Mutating a nanobody against a Rho-binding antiterminator

The target was the Rho-binding antiterminator from Pseudoalteromonas, possibly a single domain of it: MTYLPIKCGDYDQLELYCMRANKVTITLDTQTLVGVAKTLENIKGEGEFLVLQEPTNKIIKIRLDKIKTISLA

The starting nanobody, numbered sequentially along its chain, was this: QVQLQESGGGLVQAGGSLRLSCAASGRTESLLRMGWFRQAPGKEREFVAAIYLASGFANYADSVKGRFTISRDNAKNTVYLQMNSLKPEDTAVYYCAARGLLSSRGEFDYWGQGTQVTVSS

The predicted pose of the binder on its target:
């Protein structure tokens, strides 16, 4: 399994995770999140986000520049 | 197995606007991303904008941010490039491009024949 930090070319992989509804593990500065990738969003004035559904069914939005790593769970 | 047809190019005064369209036909259900490139005479082709068809997530070259907007209409298999505040340096042939799930990472596999945009001062 490829383990990569987020780079400009990785937007394709993020889109594919969302299209395929993959469960992913995401590391941020101080925490790790697990959930199903739902979609990508541009929010004007706020940036670019991954929309994740956690196992509790909670929806969270993670700014892409905060993601240190992402991989299949 | 995908054909791309651009339209909407033409002549426009500096400061004006144009809207380009690119209709995709054939096996469009496998497309991941569509976008626009442009090439001015004597220059290399450059990226302008692209959009991911499922999410609607879009990226832009720095030279066009704030002036150009890419959008898509999945029901019509069409993407649009709204070009505002046009400058003479935007003069180029604009090519629609598309990439499917099976292509090499980062490469656009399908290309239209191009549409001329000319911005006069």
């Amino acid at each position: 399994m490829t383990y990569l930090p987020i780079k400009c070319g990785d937007y394709d992989q993020l889109e594919l995770y969302c299209m395929r509804a993959n469960k992913v593990t995401i590391t941020l500065d101080t925490q790790t999140l697990v959930g199903v990738a739902k979609t990508l969003e541009n929010i004007k004035g706020e940036g670019e986000f991954l929309v994740l559904q956690e196992p509790t069914n909670k929806i969270i939005k993670i700014r892409l520049d905060k993601i240190k790593t992402i991989s299949l769970a | 197995q995908v054909q791309l047809q651009e339209s909407g190019g033409g002549l426009v005064q500096a400061g004006g606007s144009l809207r380009l369209s690119c209709a995709a036909s054939g096996r469009t259900e496998s497309l991941l991303r569509m976008g626009w490139f442009r090439q001015a005479p004597g220059k290399e082709r450059e990226f302008v904008a692209a959009i991911y068809l499922a999410s609607g997530f879009a990226n832009y070259a720095d030279s066009v941010k704030g002036r150009f907007t890419i959008s898509r209409d999945n029901a019509k298999n069409t993407v649009y490039l709204q070009m505002n505040s046009l400058k003479p340096e935007d003069t180029a042939v604009y090519y629609c491009a598309a990439r499917g799930l099976l292509s090499s990472r980062g490469e656009f596999d399908y290309w239209g024949q191009g549409t001329q945009v000319t911005v006069s001062s």

Every structure and every verdict on binding here came from prediction, and none from measurement.

We begin with L32V, in the binder's CDR1, which was predicted to impair engagement with the target. Leu32 had rested against Asp12 and Glu15, on a helical stretch of the target. With valine, the nanobody could not be placed reliably. Valine is greasy too, but shorter, so it may have lacked the reach. The starting sequence remained our working design, the best so far.

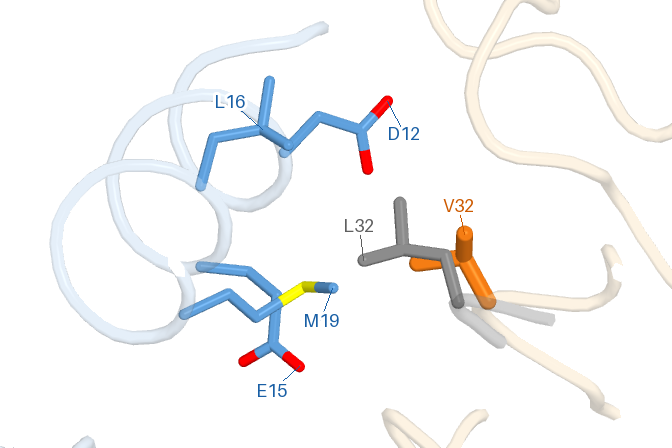
L32V near the target's Asp12, Glu15, Leu16 and Met19, with the old side chain gray, the new one orange and target residues blue. Each close-up shows one of several predicted models, with close polar atoms joined by dashes; the discussion ignores those that don't recur across predictions.

The next mutant, L32F, was a predicted regression from the working design. Here a broad, rigid ring replaced the leucine beside the target's Asp12 and Glu15, and the binding mode became uncertain. Since a smaller and a larger hydrophobic residue both fell short, shape seemed to matter.

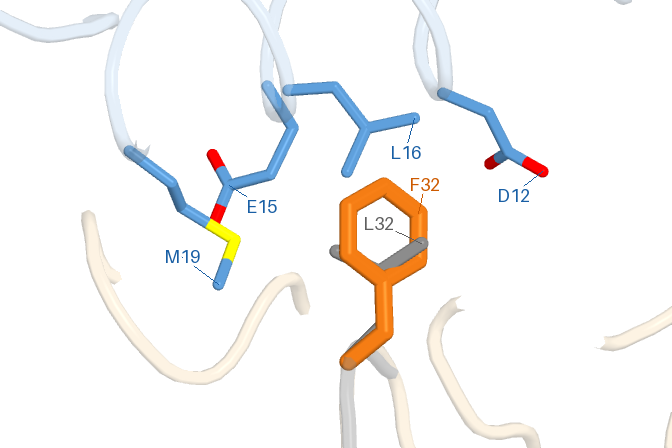
L32F laid onto the earlier design's pose, with the target's Asp12, Glu15, Leu16 and Met19.

After Y52I, in CDR2, the modelled interface was plausibly less stable. The binder's Tyr52 had lain against the target's Tyr11, Asp12 and Glu15, and hydrogen bonded to both the side chain and the backbone of Asp12. Isoleucine offers neither a ring nor a hydroxyl, which may be why no dependable complex emerged.

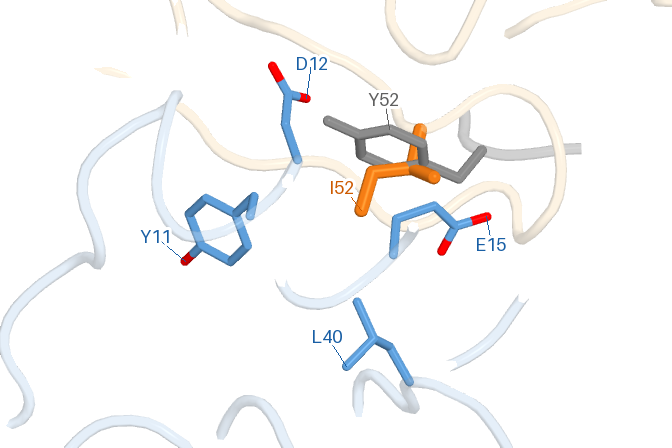
Y52I with the target's Tyr11, Asp12, Glu15 and Leu40.

When the binder took on S55N, also in CDR2, its predicted engagement suffered. Ser55 had hydrogen bonded to the target's Glu15 through both backbone and side chain, while touching Leu40 on a strand. The mutant found no convincing position. Asparagine can donate hydrogen bonds, but its longer amide probably could not stand in for a hydroxyl held close to the backbone.

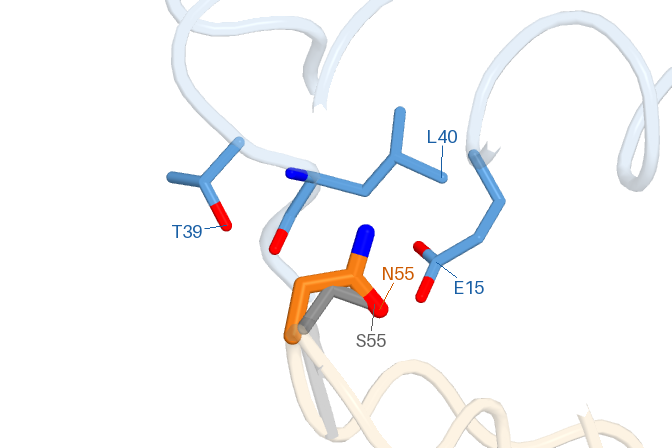
S55N laid onto the earlier design's pose, with the target's Glu15, Thr39 and Leu40.

L32N came out as a step back from the working design in predicted binding. You might expect a polar amide to suit the target's Asp12 and Glu15, yet the placement was again unreliable. Acidic side chains have carbon stems as well as charged tips, and the binder's leucine may have been covering those.

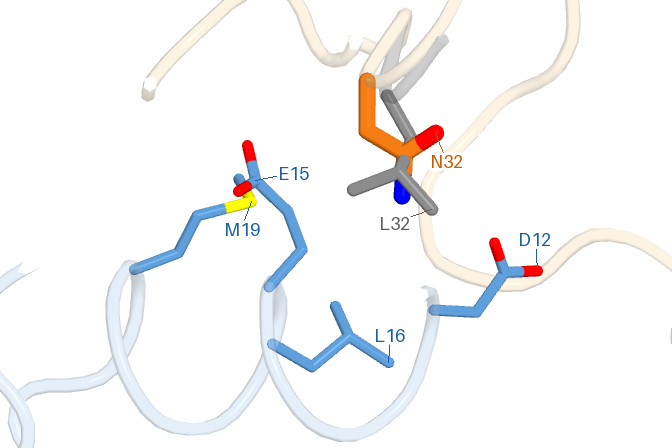
L32N laid onto the earlier design's pose, with the target's Asp12, Glu15, Leu16 and Met19.

With L53F, in CDR2, the computed interface was about as stable as before. Leu53 only grazed the target's Glu15, and phenylalanine did the same. This position apparently lay at the margin, where a ring had little to gain or disturb. The mutation was not kept.

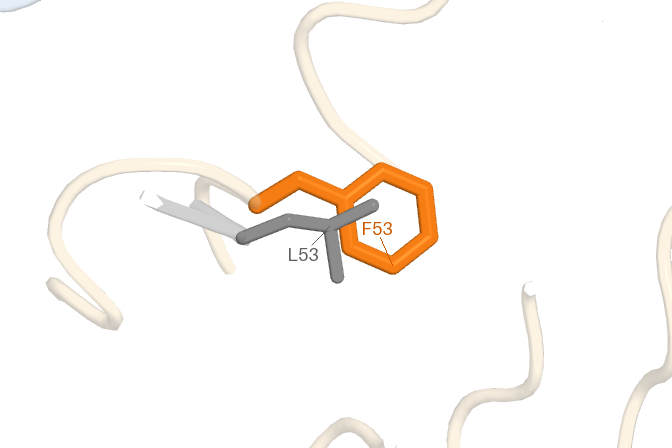
L53F, with no target residue close enough to be drawn.

Giving the binder L101V, in CDR3, was predicted to enhance its engagement. Leu101 had leaned on the target's Met19, whereas valine met Leu16, a turn earlier on the helix. The binder's Leu32 now reached Leu16 as well. A side chain that branches close to the backbone may have let these hydrophobic groups nest more snugly. This mutant became the working design.

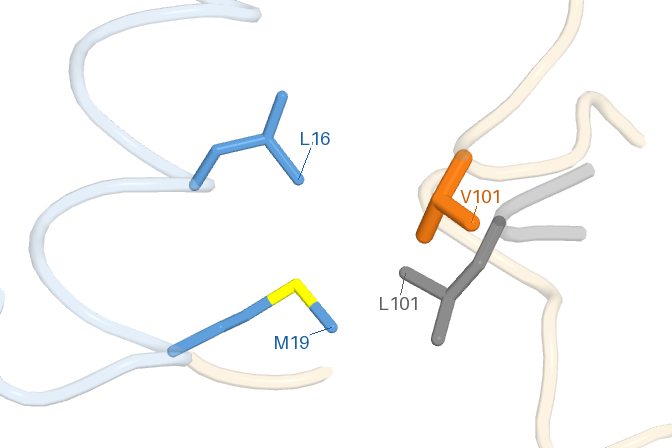
L101V with the target's Leu16 and Met19.

L32R together with Y52M was a large predicted regression from that design. Arginine replaced the leucine that covered the target's Asp12, Glu15 and Leu16, and methionine removed the hydroxyl with which Tyr52 could bond to Asp12. No trustworthy arrangement remained. A positive charge near those acids evidently did not rescue the pair, though we cannot divide the blame between the mutations.

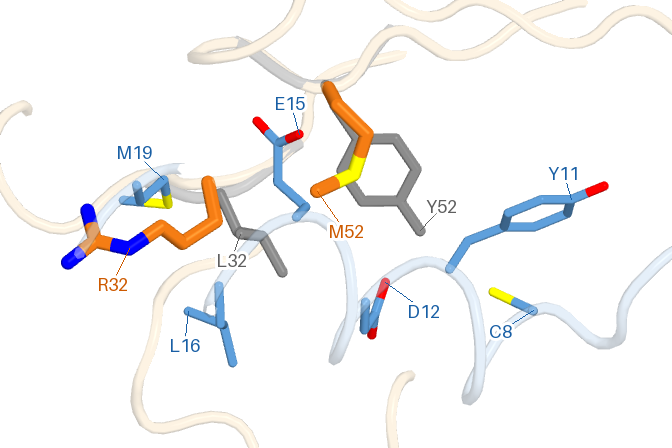
L32R and Y52M laid onto the earlier design's pose, with the target's Cys8, Tyr11, Asp12, Glu15, Leu16 and Met19.

After F57H, in CDR2, the predicted interface was much less stable. The binder's Phe57 had spanned the target's helical Tyr11 and the strand residues Leu40, Glu41, Asn42 and Glu48. With histidine, the model could not settle on a complex. Histidine is still aromatic, but it is smaller and more polar, so the site probably called for a broad nonpolar face.

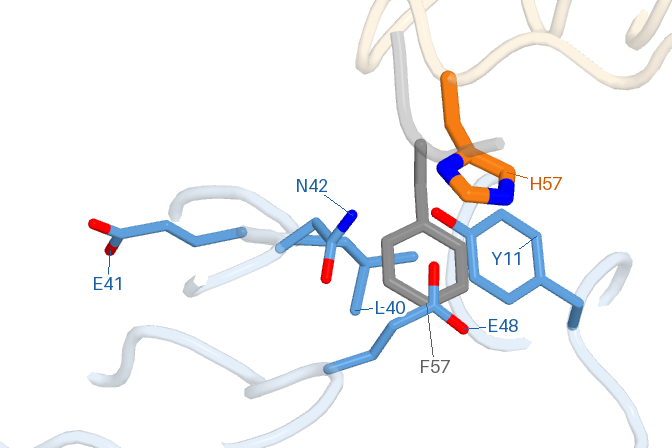
F57H with the target's Tyr11, Leu40, Glu41, Asn42 and Glu48.

With V101I, the binder's expected engagement was essentially preserved. Isoleucine held valine's contact with the target's Leu16 and also reached Met19, to no clear benefit. Both residues branch at the beta carbon, unlike the original leucine, which suggested that this shape and the Leu16 contact mattered more than length. Valine stayed.

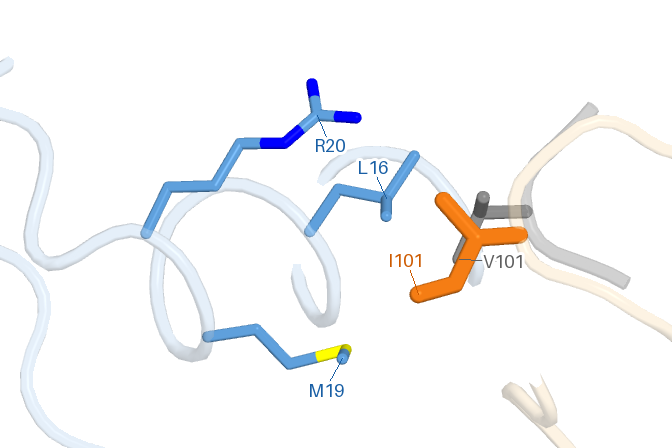
V101I with the target's Leu16, Met19 and Arg20.

S55T combined with N59S was a predicted improvement on the working design. The binder's Thr55 kept serine's hydrogen bonds to the target's Glu15 and its contact with Leu40, and now also fitted against Glu15, Cys18 and Thr39. Asn59, in CDR2, had only brushed Tyr11 and Glu48, and serine there made no lasting contact. Threonine's extra methyl, filling space between helix and strand, is a tempting explanation, but neither mutation was tried alone. Both were carried forward.

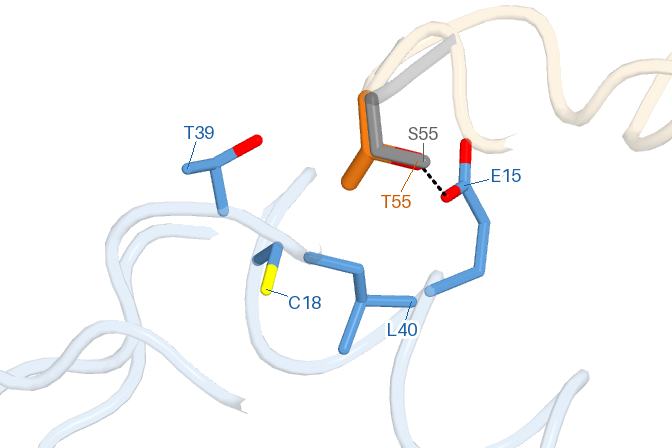
S55T with the target's Glu15, Cys18, Thr39 and Leu40.

Following L32V with F57V, the modelled interface was far less stable. Valine shortened both the binder's leucine over the target's helix and the phenylalanine that bridged Tyr11 and the strands, and the docking became doubtful. Lost packing was a reasonable suspect, but L32V had already cost something alone, so the share due to F57V was unknown.

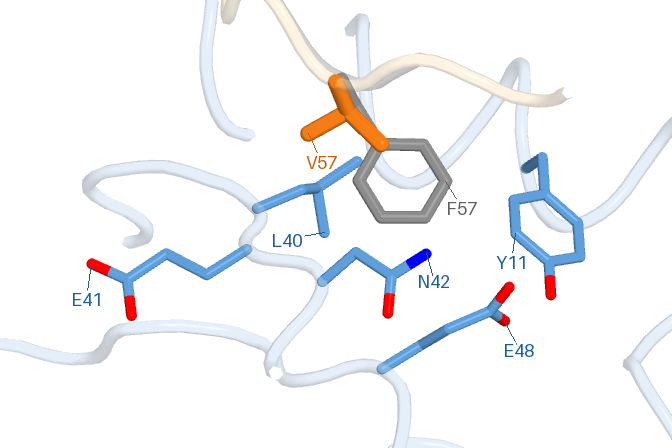
F57V laid onto the earlier design's pose, with the target's Tyr11, Leu40, Glu41, Asn42 and Glu48.

Once the binder carried T55F, its predicted engagement was severely impaired. Thr55 had been tucked among the target's Glu15, Cys18, Thr39 and Leu40, and the mutant yielded no credible complex. Phenylalanine gives up the hydroxyl that bonded to Glu15 and probably overfills the space. Taken with asparagine, this pointed to a site for a small hydroxyl-bearing residue.

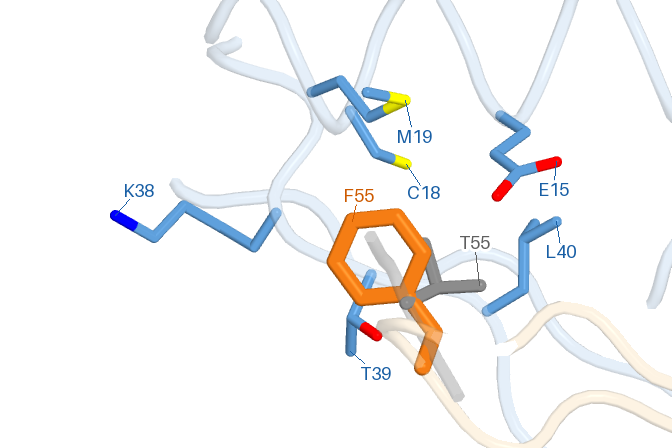
T55F with the target's Glu15, Cys18, Met19, Lys38, Thr39 and Leu40.

A54F, one position away in CDR2, was a predicted advance on the working design. Ala54 had touched the target's Met19 and made a backbone hydrogen bond to Glu15. Phenylalanine retained both and added Cys18. Sulfur-containing side chains often pair well with aromatic rings, and there appeared to be room here to cover more of the helix. Phe54 joined the working design.

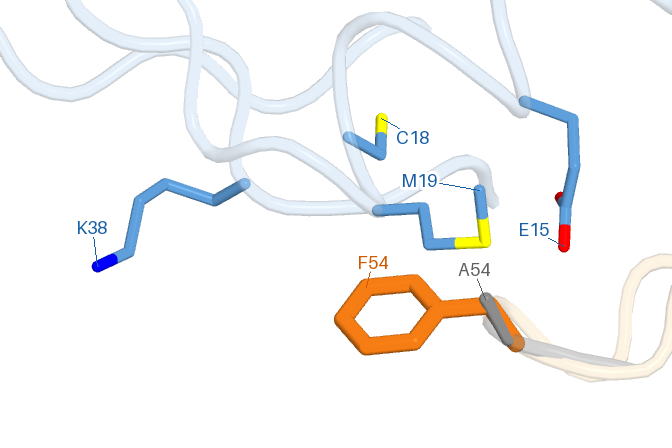
A54F with the target's Glu15, Cys18, Met19 and Lys38.

After L32F with Y52N, the computed interface was markedly less stable. The binder lost leucine's fit against the target's Asp12, Glu15 and Leu16, along with the tyrosine that bonded to Asp12, and its orientation was left unresolved. Asparagine is polar, but probably too short to do tyrosine's job. Since L32F was unfavorable alone, that remained a conjecture.

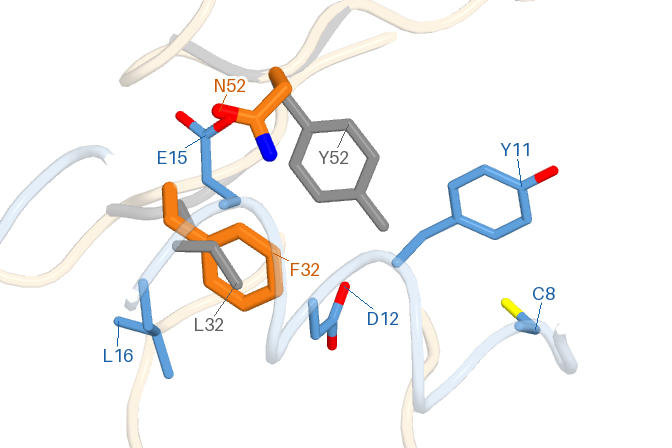
L32F and Y52N laid onto the earlier design's pose, with the target's Cys8, Tyr11, Asp12, Glu15 and Leu16.

With L32V and Y52T together, the binder's engagement was expected to drop sharply. Both side chains facing the target's Asp12 and Glu15 became smaller, and no reliable binding mode appeared. Threonine has a hydroxyl, but holds it much nearer the backbone than tyrosine does, perhaps out of range of Asp12. Again, the two effects could not be separated.

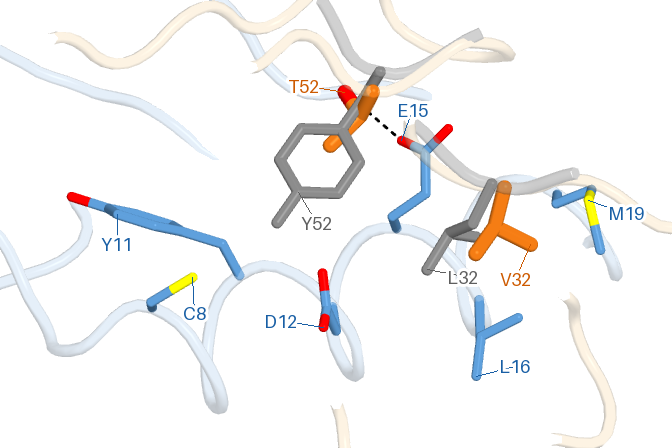
L32V and Y52T with the target's Cys8, Tyr11, Asp12, Glu15, Leu16 and Met19.

L32Y with R99H was a major predicted regression from the working design. The binder's Tyr32 still lay against the target's Asp12, Glu15 and Leu16. In CDR3, however, Arg99's salt bridge to Asp12 gave way to a glancing touch from histidine, which is shorter and mostly uncharged, and Val101 lost its contact with Leu16. The missing charge pair may have hurt, or the bulkier tyrosine may have displaced the loop, or both. Neither mutation was kept.

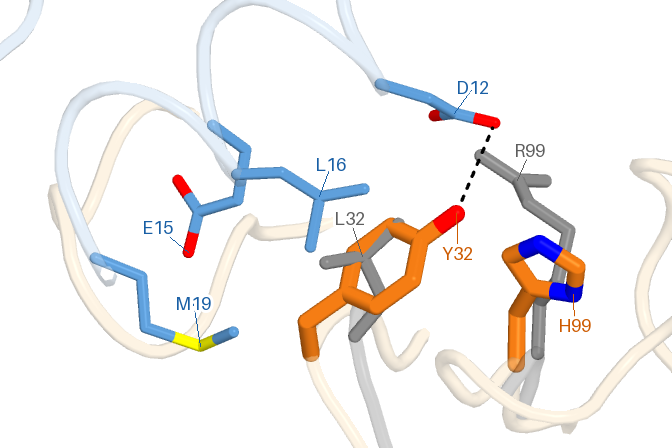
L32Y and R99H with the target's Asp12, Glu15, Leu16 and Met19.

The best design overall therefore carried A54F, S55T, N59S and L101V. It was predicted to bind far better than the start, with a confidently modelled interface.

Its sequence was: QVQLQESGGGLVQAGGSLRLSCAASGRTESLLRMGWFRQAPGKEREFVAAIYLFTGFASYADSVKGRFTISRDNAKNTVYLQMNSLKPEDTAVYYCAARGVLSSRGEFDYWGQGTQVTVSS

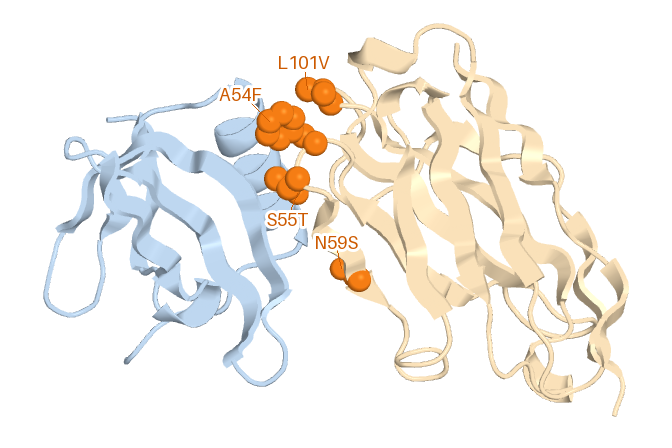
The whole final complex, with the target pale blue, the binder pale orange and the side chains that differ from the start as orange spheres.

So what did this target want? The predictions favored a binder that satisfied the acidic Asp12 and Glu15 while covering the nonpolar surface around them. On the binder, Tyr52 supplied a ring and hydrogen bonds to Asp12, and Arg99 a salt bridge, although the arginine was never changed alone. Position 55 called for a small hydroxyl-bearing residue to bond to Glu15, with threonine doing best in the company of Ser59. For packing, the predictions favored leucine at 32, phenylalanine at 54 over the target's Cys18 and Met19, phenylalanine at 57 between Tyr11 and the strands, and valine or isoleucine at 101 against Leu16.

They argued against making the binder's Leu32 shorter, bulkier or polar, giving up Tyr52 or Phe57, and putting an amide or a ring at 55. Extra bulk at 53 brought no predicted gain. A large hydrophobic side chain was favored where it seemed to have both room and target surface to cover.